The starting design is a 117-residue nanobody directed at a type II toxin-antitoxin system PemK/MazF family toxin from Aureimonas. All structures and outcomes here come from a structural model, so the effects are plausible predictions that remain untested.

Target: MLTAISSATLLRRSPSGTAKRTRRATPIFRRGDIVRVPFPFVETNRTRNRPGLVVSNGTTSSRFGLLWVVMITGAGHEPWPEDVDVGPSHADFGLAIPSRIRVAKIAAISASQASLVGQIDKTILDAVMKRVRAIVGLD

Starting design: QVQLQESGGGLVQPGGSLRLSCAASGSTFSINRMGWYRQAPGKQRELVAAIYDDGSTDYADSVKGRFTISRDNAKNTVYLQMNSLKPEDTAVYYCTAITVRRTPAYWGQGTQVTVSS

The predicted pose of the binder on its target:
């Protein structure tokens, strides 16, 4: 009976306990989630937090602690052929600015380093997955 | 299932300050991120600041160093302290919340901030 008691209220409730939130547990991520992840930049040998779209299934996260994430970039950058435009509802999906999903840029990121930003709609997700299939040679 | 109520907007002179508040109610236990977007006439909404469950924050480049987001978890309230306000900060400011469930973002009704002489 430890799970119900430990997970919800374990985190010791004092004035400092409000900073130690019981909801620090990583959400289970699924395909279609928009996440904030550290993304490596080759030229600086550093990472920067960027939005990304989860294209892996929940089993990859739960079994391996990993996400396959395609990069999301601002709509002001030069488009690539595989880009999917997010459209005018970007804010409803949790994105800061008008954006494109750059399907050709994919990374494996630890799920523990991701924060949930939002969720893409099904139409856009379907368009992204079509490009993923083409890139991996399954079209 | 989450309601958001903004307050603290108004008219202020350039260089002035305002503090926006957003109180969350309803099913608040699942909120992972709260924040502020703004929308000026004829423009799309843009993120101003966000604060996550773990206390980390994001800011638009245009407001870094001038705006500070903070949270009072006991009150389920986030604040946006806006200092050194400029005319280009004039917009309707919307509070938003993202939950850990697969739901669209929740939005407040918006509060007008006007920076003018």
């Amino acid at each position: 009976m430890l799970t119900a008691i430990s997970s919800a209220t374990l985190l010791r409730r004092s004035p400092s306990g409000t900073a130690k939130r019981t909801r620090r547990a990583t959400p289970i991520f699924r395909r279609g989630d928009i996440v904030r992840v550290p993304f490596p930049f080759v030229e600086t040998n550093r990472t920067r937090n960027r939005p990304g779209l989860v294209v892996s299934n929940g089993t990859t996260s739960s079994r391996f602690g990993l996400l396959w994430v395609v990069m999301i970039t601002g709509a002001g950058h030069e488009p690539w052929p595989e880009d999917v435009d997010v459209g005018p509802s970007h804010a409803d999906f949790g994105l800061a600015i008008p954006s494109r999903i750059r399907v050709a840029k994919i990374a494996a990121i630890s799920a523990s380093q991701a924060s949930l930003v939002g969720q893409i709609d099904k139409t856009i997700l379907d368009a992204v997955m079509k490009r993923v299939r083409a890139i991996v040679g399954l079209d | 299932q989450v309601q958001l109520q903004e307050s603290g907007g108004g008219l202020v002179q350039p260089g002035g300050s305002l503090r926006l508040s957003c109180a969350a109610s309803g099913s608040t236990f699942s909120i992972n991120r709260m924040g502020w977007y703004r929308q000026a006439p004829g423009k799309q909404r843009e993120l101003v600041a966000a604060i996550y469950d773990d206390g980390s924050t994001d800011y638009a480049d245009s407001v870094k160093g001038r705006f500070t987001i903070s949270r009072d978890n006991a009150k389920n309230t986030v604040y946006l302290q806006m200092n050194s306000l400029k005319p280009e900060d004039t917009a309707v400011y919307y509070c938003t919340a993202i939950t850990v469930r697969r739901t669209p973002a929740y939005w407040g009704q918006g509060t007008q901030v006007t920076v003018s002489s």

Numbering is sequential along each chain. The nanobody's framework residues Tyr37, Gln44, Arg45, Leu47 and Trp107 lie against the target's short helix and following loop, His90 to Ala96. CDR2 faces the target's Arg23, Arg24 and Arg36, while CDR1 and CDR3 reach its Ser115–Gln119 strand. Below, residues belong to the binder unless assigned to the target.

## Round 1

The edits are F29L and R33S in CDR1, with R102K in CDR3. Phe29 grazes target Arg23, and Arg33 hydrogen-bonds to the backbone of target Gly94. Arg102 forms a salt bridge with target Asp33 and rests against the target's Gln119 and like-charged Arg30. The variant ranks far worse than the start and cannot be placed reliably. Serine is probably too short to replace Arg33, though all three edits could contribute.

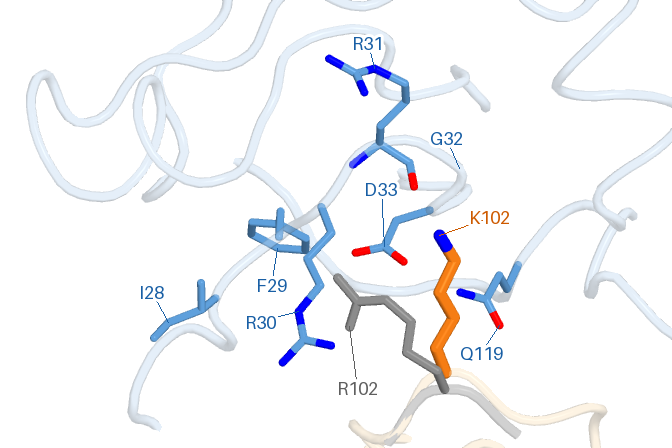
R102K overlaid on the starting pose near target Arg30, Asp33 and Gln119, with the old side chain gray, the new one orange and target residues blue. Here and below, any dashes link polar atoms that lie close in one sampled model; the description keeps to bonds found in a majority of the models.

## Round 2

Y52W changes a CDR2 tyrosine lying against target Arg36, Ser115 and Val117, and I98S changes a CDR3 isoleucine that also meets that valine. The pair is predicted to diminish binding sharply, and no dependable pose emerges. A bulkier ring may fit poorly, while serine would give up nonpolar contact.

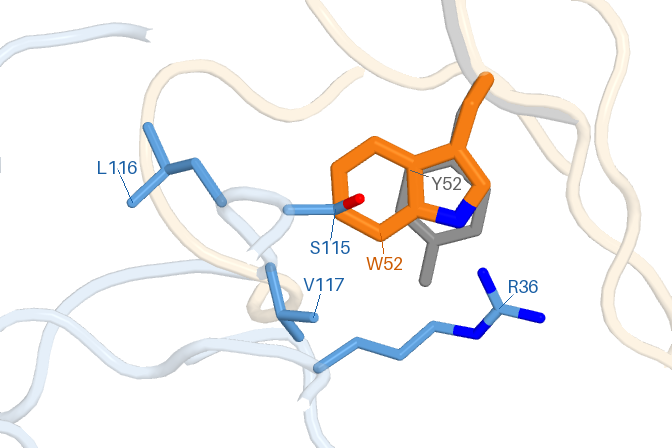
Y52W overlaid on the starting pose beside target Arg36, Ser115 and Val117.

## Round 3

T99H accompanies R102K in CDR3. Thr99 brushes target Leu116, and Arg102 pairs with target Asp33. This design comes out behind in the prediction. The pose moves, His99 finds no lasting partner, and Lys102 only skims target Gln119. Arg101 now bonds to the backbone of target Ile28 but presses against target Arg30. Losing a salt bridge while still crowding like charges may explain the decline.

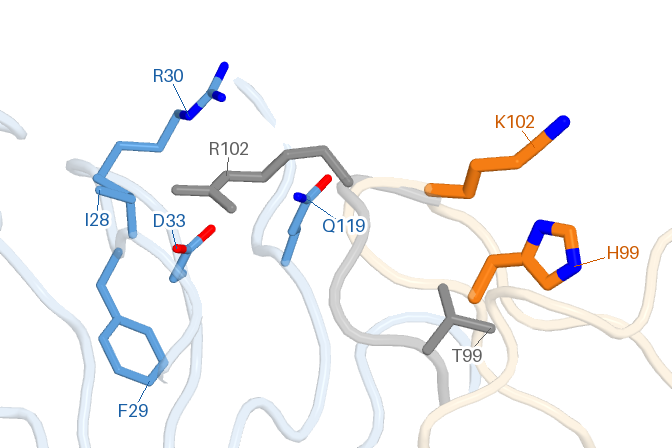
R102K and T99H near target Ile28, Arg30, Asp33 and Gln119.

## Round 4

Y52L, T57S and R102T alter the tyrosine on target Arg36, Ser115 and Val117, a threonine just reaching that arginine, and the partner of target Asp33. The result ranks far worse, with its position on the target uncertain. Removing both an aromatic face and a charge pair is a plausible cause.

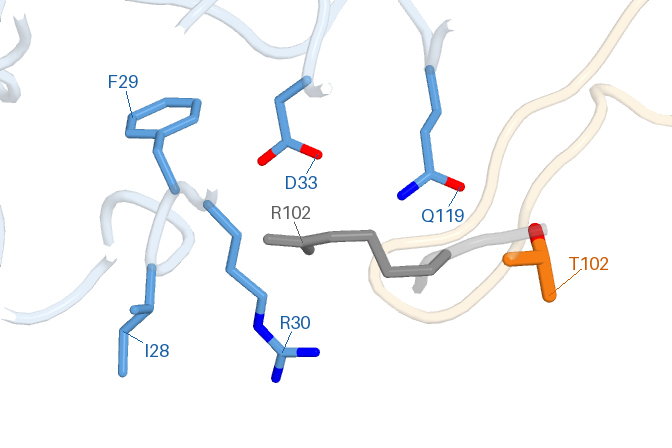
R102T overlaid on the starting pose near target Arg30, Asp33 and Gln119.

## Round 5

R102K is combined with D53N and D54I in CDR2. Besides Arg102's salt bridge, these affect Asp53's bridge to target Arg23 and Asp54's backbone hydrogen bond with target Arg24. Predicted binding is greatly diminished, and the model settles on no pose. Two fewer acidic groups probably suit this arginine-rich patch less well.

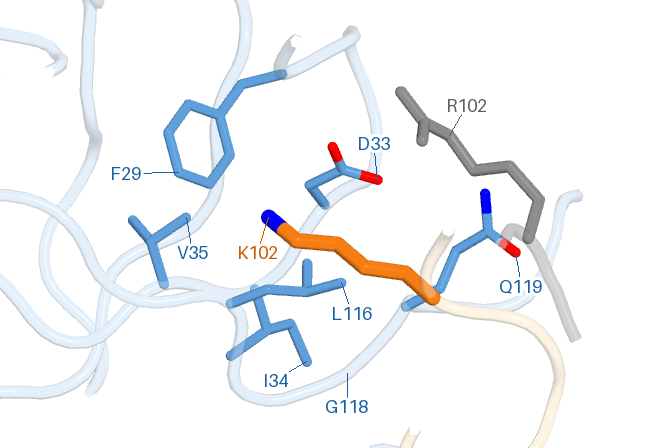
R102K overlaid on the starting pose near target Asp33, Leu116 and Gln119.

## Round 6

D53A, S56W and T57W all fall in CDR2, where Asp53 pairs with target Arg23, Ser56 hydrogen-bonds to target Arg36, and Thr57 lightly touches it. The variant ranks worse. In a shifted pose, Trp56 meets target Arg12 and Asn49, while Ala53 and Trp57 make no consistent contact. Tyr52 loses target Ser115 and Ile98 loses target Val117, suggesting that the added bulk displaces the binder from the strand.

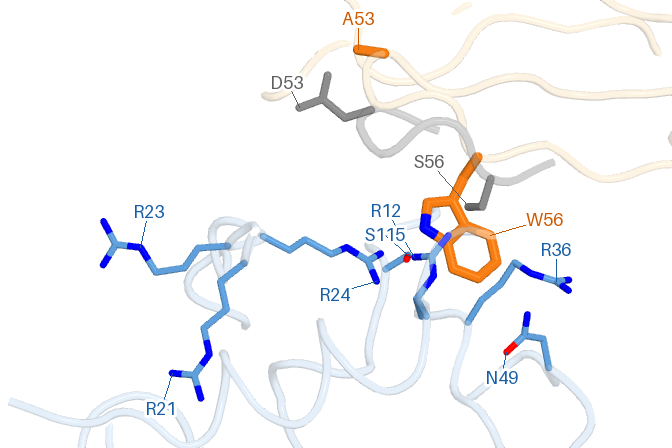
S56W and D53A among target Arg12, Arg23, Arg36 and Asn49.

## Round 7

S30E changes a CDR1 residue with no regular partner, while R33Q and R102Q replace the arginines engaging target Gly94 and Asp33. The combination comes out far behind in the prediction and yields no credible pose. Glutamine can donate hydrogen bonds, but its shorter reach and lack of charge may make it a poor substitute.

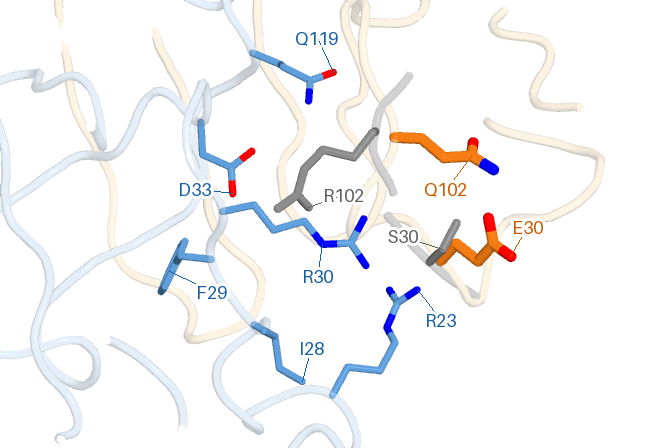
R102Q and S30E overlaid on the starting pose near target Arg23, Arg30 and Asp33.

## Round 8

T28I changes a CDR1 residue without a stable target contact, and I98R replaces the isoleucine resting on target Val117. The pair is predicted to boost binding and becomes the running best, so both edits carry forward. The pose adjusts, and Arg98 hydrogen-bonds to the target's Asp92 and Val117 backbones and to its Gln119, while lying against its Gly118. Arginine's length and multiple donors apparently let it span helix and strand. Ile28 remains unengaged, making Arg98 the likelier contributor, although neither edit is tested alone.

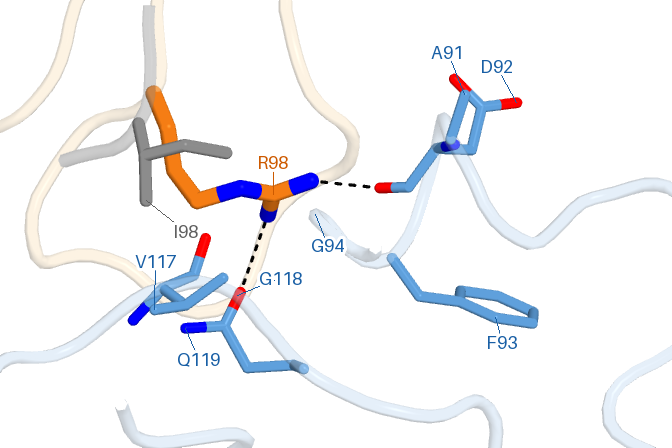
I98R among target Asp92, Val117, Gly118 and Gln119.

## Round 9

Y52W and R102K are joined by A105T in CDR3. In the running best, Tyr52 contacts target Ser115 and Val117, Arg102 pairs with target Asp33, and Ala105 grazes target Asp92. The variant ranks far worse and has no reliable placement. Both designs containing Trp52 behave this way, hinting at limited room, but both carry other edits.

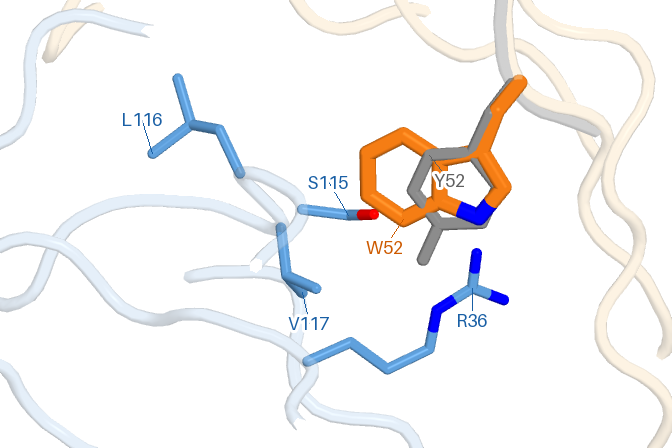
Y52W overlaid on the running best's pose beside target Arg36, Ser115 and Val117.

## Round 10

N32K in CDR1 comes with T103S and A105G in CDR3. The old residues make only glancing contact with target Leu116, Gln119 and Asp92, respectively. This design comes out ahead in the prediction, and all three edits enter the running best. Lys32 lies against target Leu116, Ser103 skims target Asp92, Phe93 and Gln119, and Gly105 has no persistent contact. Arg33 gains a bond to the backbone of target Val117, although Tyr37 leaves target Ala96 and Trp107 loses its bond to target Asp92. Lysine's long aliphatic stem suits leucine, and the smaller residues may let CDR3 settle, but their shares cannot be separated.

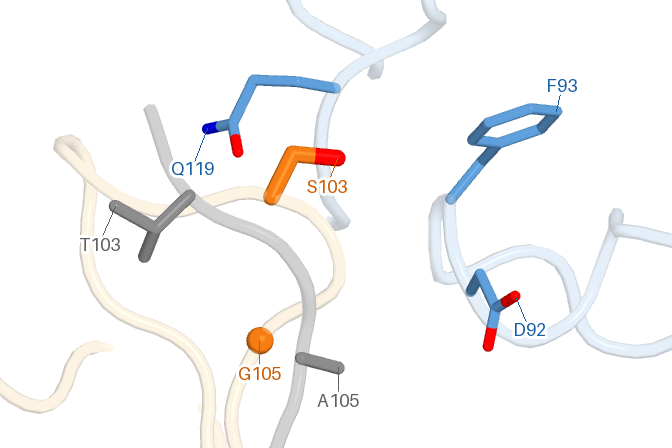
T103S and A105G near target Asp92, Phe93 and Gln119.

## Round 11

The edits are S56N, R98Y and S103V. Ser56 bonds to target Arg36, and Ser103 sits lightly against target Asp92, Phe93 and Gln119. Arg98 bonds to the target's Asp92 and Val117 backbones while lying along its Gly94 and Gly118. Binding is predicted to diminish greatly, with no convincing pose. Tyrosine's single hydroxyl is unlikely to reproduce arginine's bridge.

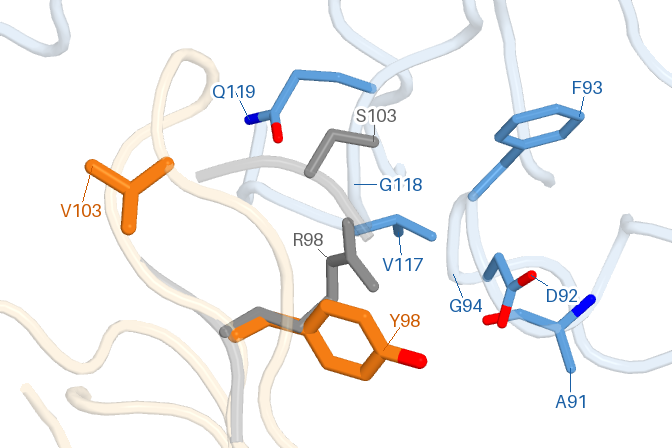
R98Y and S103V overlaid on the running best's pose near target Asp92, Phe93 and Val117.

## Round 12

S56Y and D58Y replace the residues holding target Arg36 by a hydrogen bond and a salt bridge, and R98S replaces the link between the target's helix and strand. The variant ranks far worse, and its pose is unresolved. Polar anchors are removed at two sites, and either loss could be responsible.

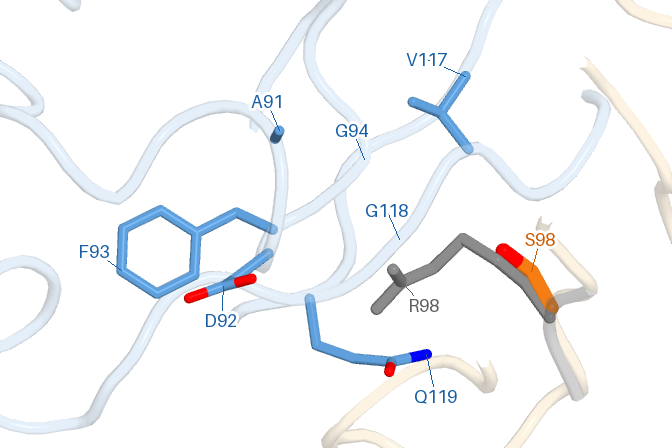
R98S overlaid on the running best's pose near target Asp92, Gly94 and Val117.

## Round 13

R98I and S103T restore two starting residues, replacing the backbone-bonding arginine and the serine beside target Asp92, Phe93 and Gln119. The design comes out far behind in the prediction. In an altered pose, Ile98 rests on target Val117, Thr103 has no steady partner, and Gln44 regains contact with target His90. Isoleucine's side chain cannot hydrogen-bond, which supports the importance of Arg98, though position 103 also changes.

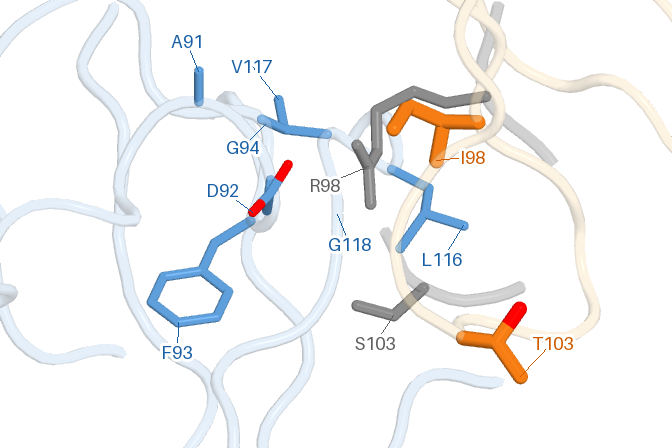
R98I and S103T near target Asp92, Gly94 and Val117.

## Round 14

K32L, S56A and R98D alter the contact with target Leu116, the bond to target Arg36 and the bonds to the target's Asp92 and Val117 backbones. Together they rank far worse, leaving no trustworthy pose. Alanine lacks serine's hydroxyl, and aspartate probably places a negative charge near carbonyl oxygens that favor donors.

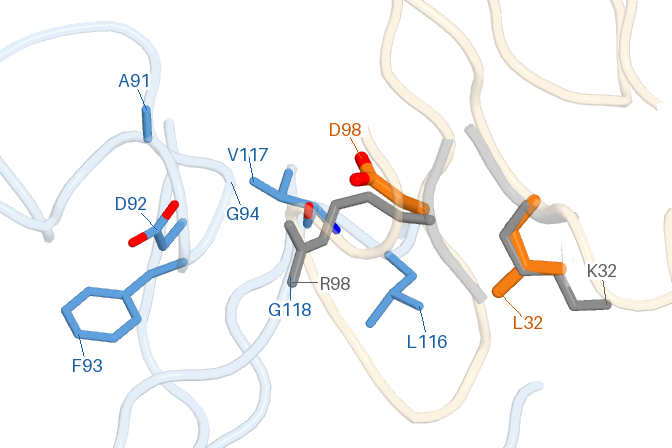
R98D and K32L overlaid on the running best's pose near target Asp92, Leu116 and Val117.

## Round 15

Y52D changes the ring now against target Arg36 and Ser115, and R98I changes the arginine spanning target Asp92 and Val117. The pair is predicted to diminish binding severely, and the binder cannot be confidently positioned. Ile98 retains a pose in round 13, so losing the tyrosine may add to the damage despite aspartate's potential attraction to target Arg36.

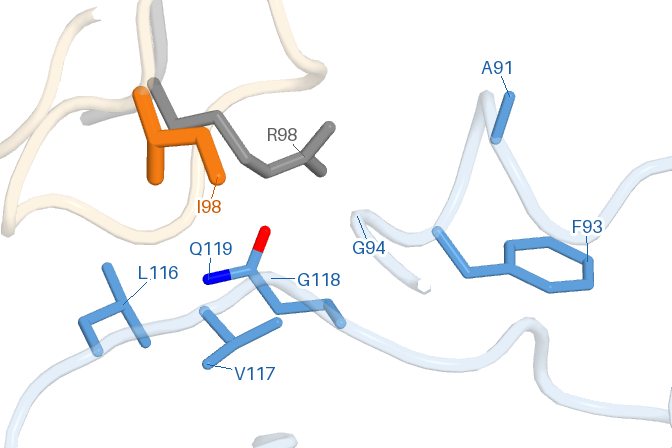
R98I overlaid on the running best's pose near target Gly94, Val117 and Gly118.

## Final design and target preferences

The best design overall comes from round 10 and carries T28I, N32K, I98R, T103S and A105G. It ranks far better than the start, and its predicted interface is moderately confident.

Final design: QVQLQESGGGLVQPGGSLRLSCAASGSIFSIKRMGWYRQAPGKQRELVAAIYDDGSTDYADSVKGRFTISRDNAKNTVYLQMNSLKPEDTAVYYCTARTVRRSPGYWGQGTQVTVSS

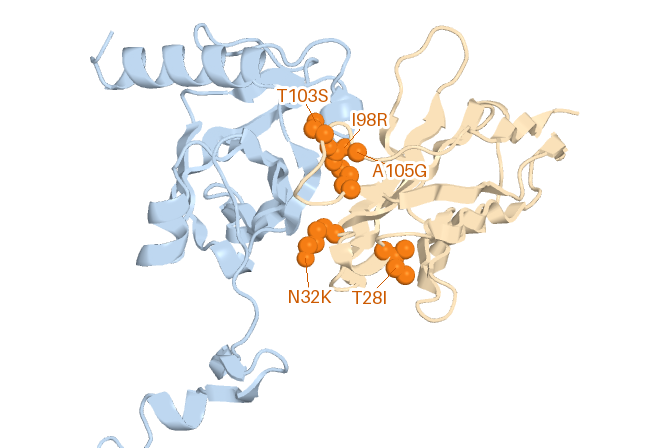
The whole final complex, with the target pale blue, the binder pale orange and side chains that differ from the start as orange spheres.

The predictions favor long hydrogen-bond donors directed at the target's exposed backbone: Arg98 reaches target Asp92 and Val117, and Arg33 reaches target Gly94 and Val117. Tyr37, Arg45, Leu47 and Trp107 cover the target's His90–Ala96 segment through packing and backbone bonds. Around target Arg36, the favored set is aromatic Tyr52, small polar Ser56 and acidic Asp58. Lys32 supplies a long side chain against target Leu116, and small residues are accommodated at 103 and 105.

The predictions disfavor designs that replace Arg33, Tyr52 or Arg98, or add bulk at 56. Arg102 and the acids at 53 and 54 are not among the final design's main contacts, yet every variant changing them ranks worse. Because all edits are made in combination, each single-position preference remains an inference.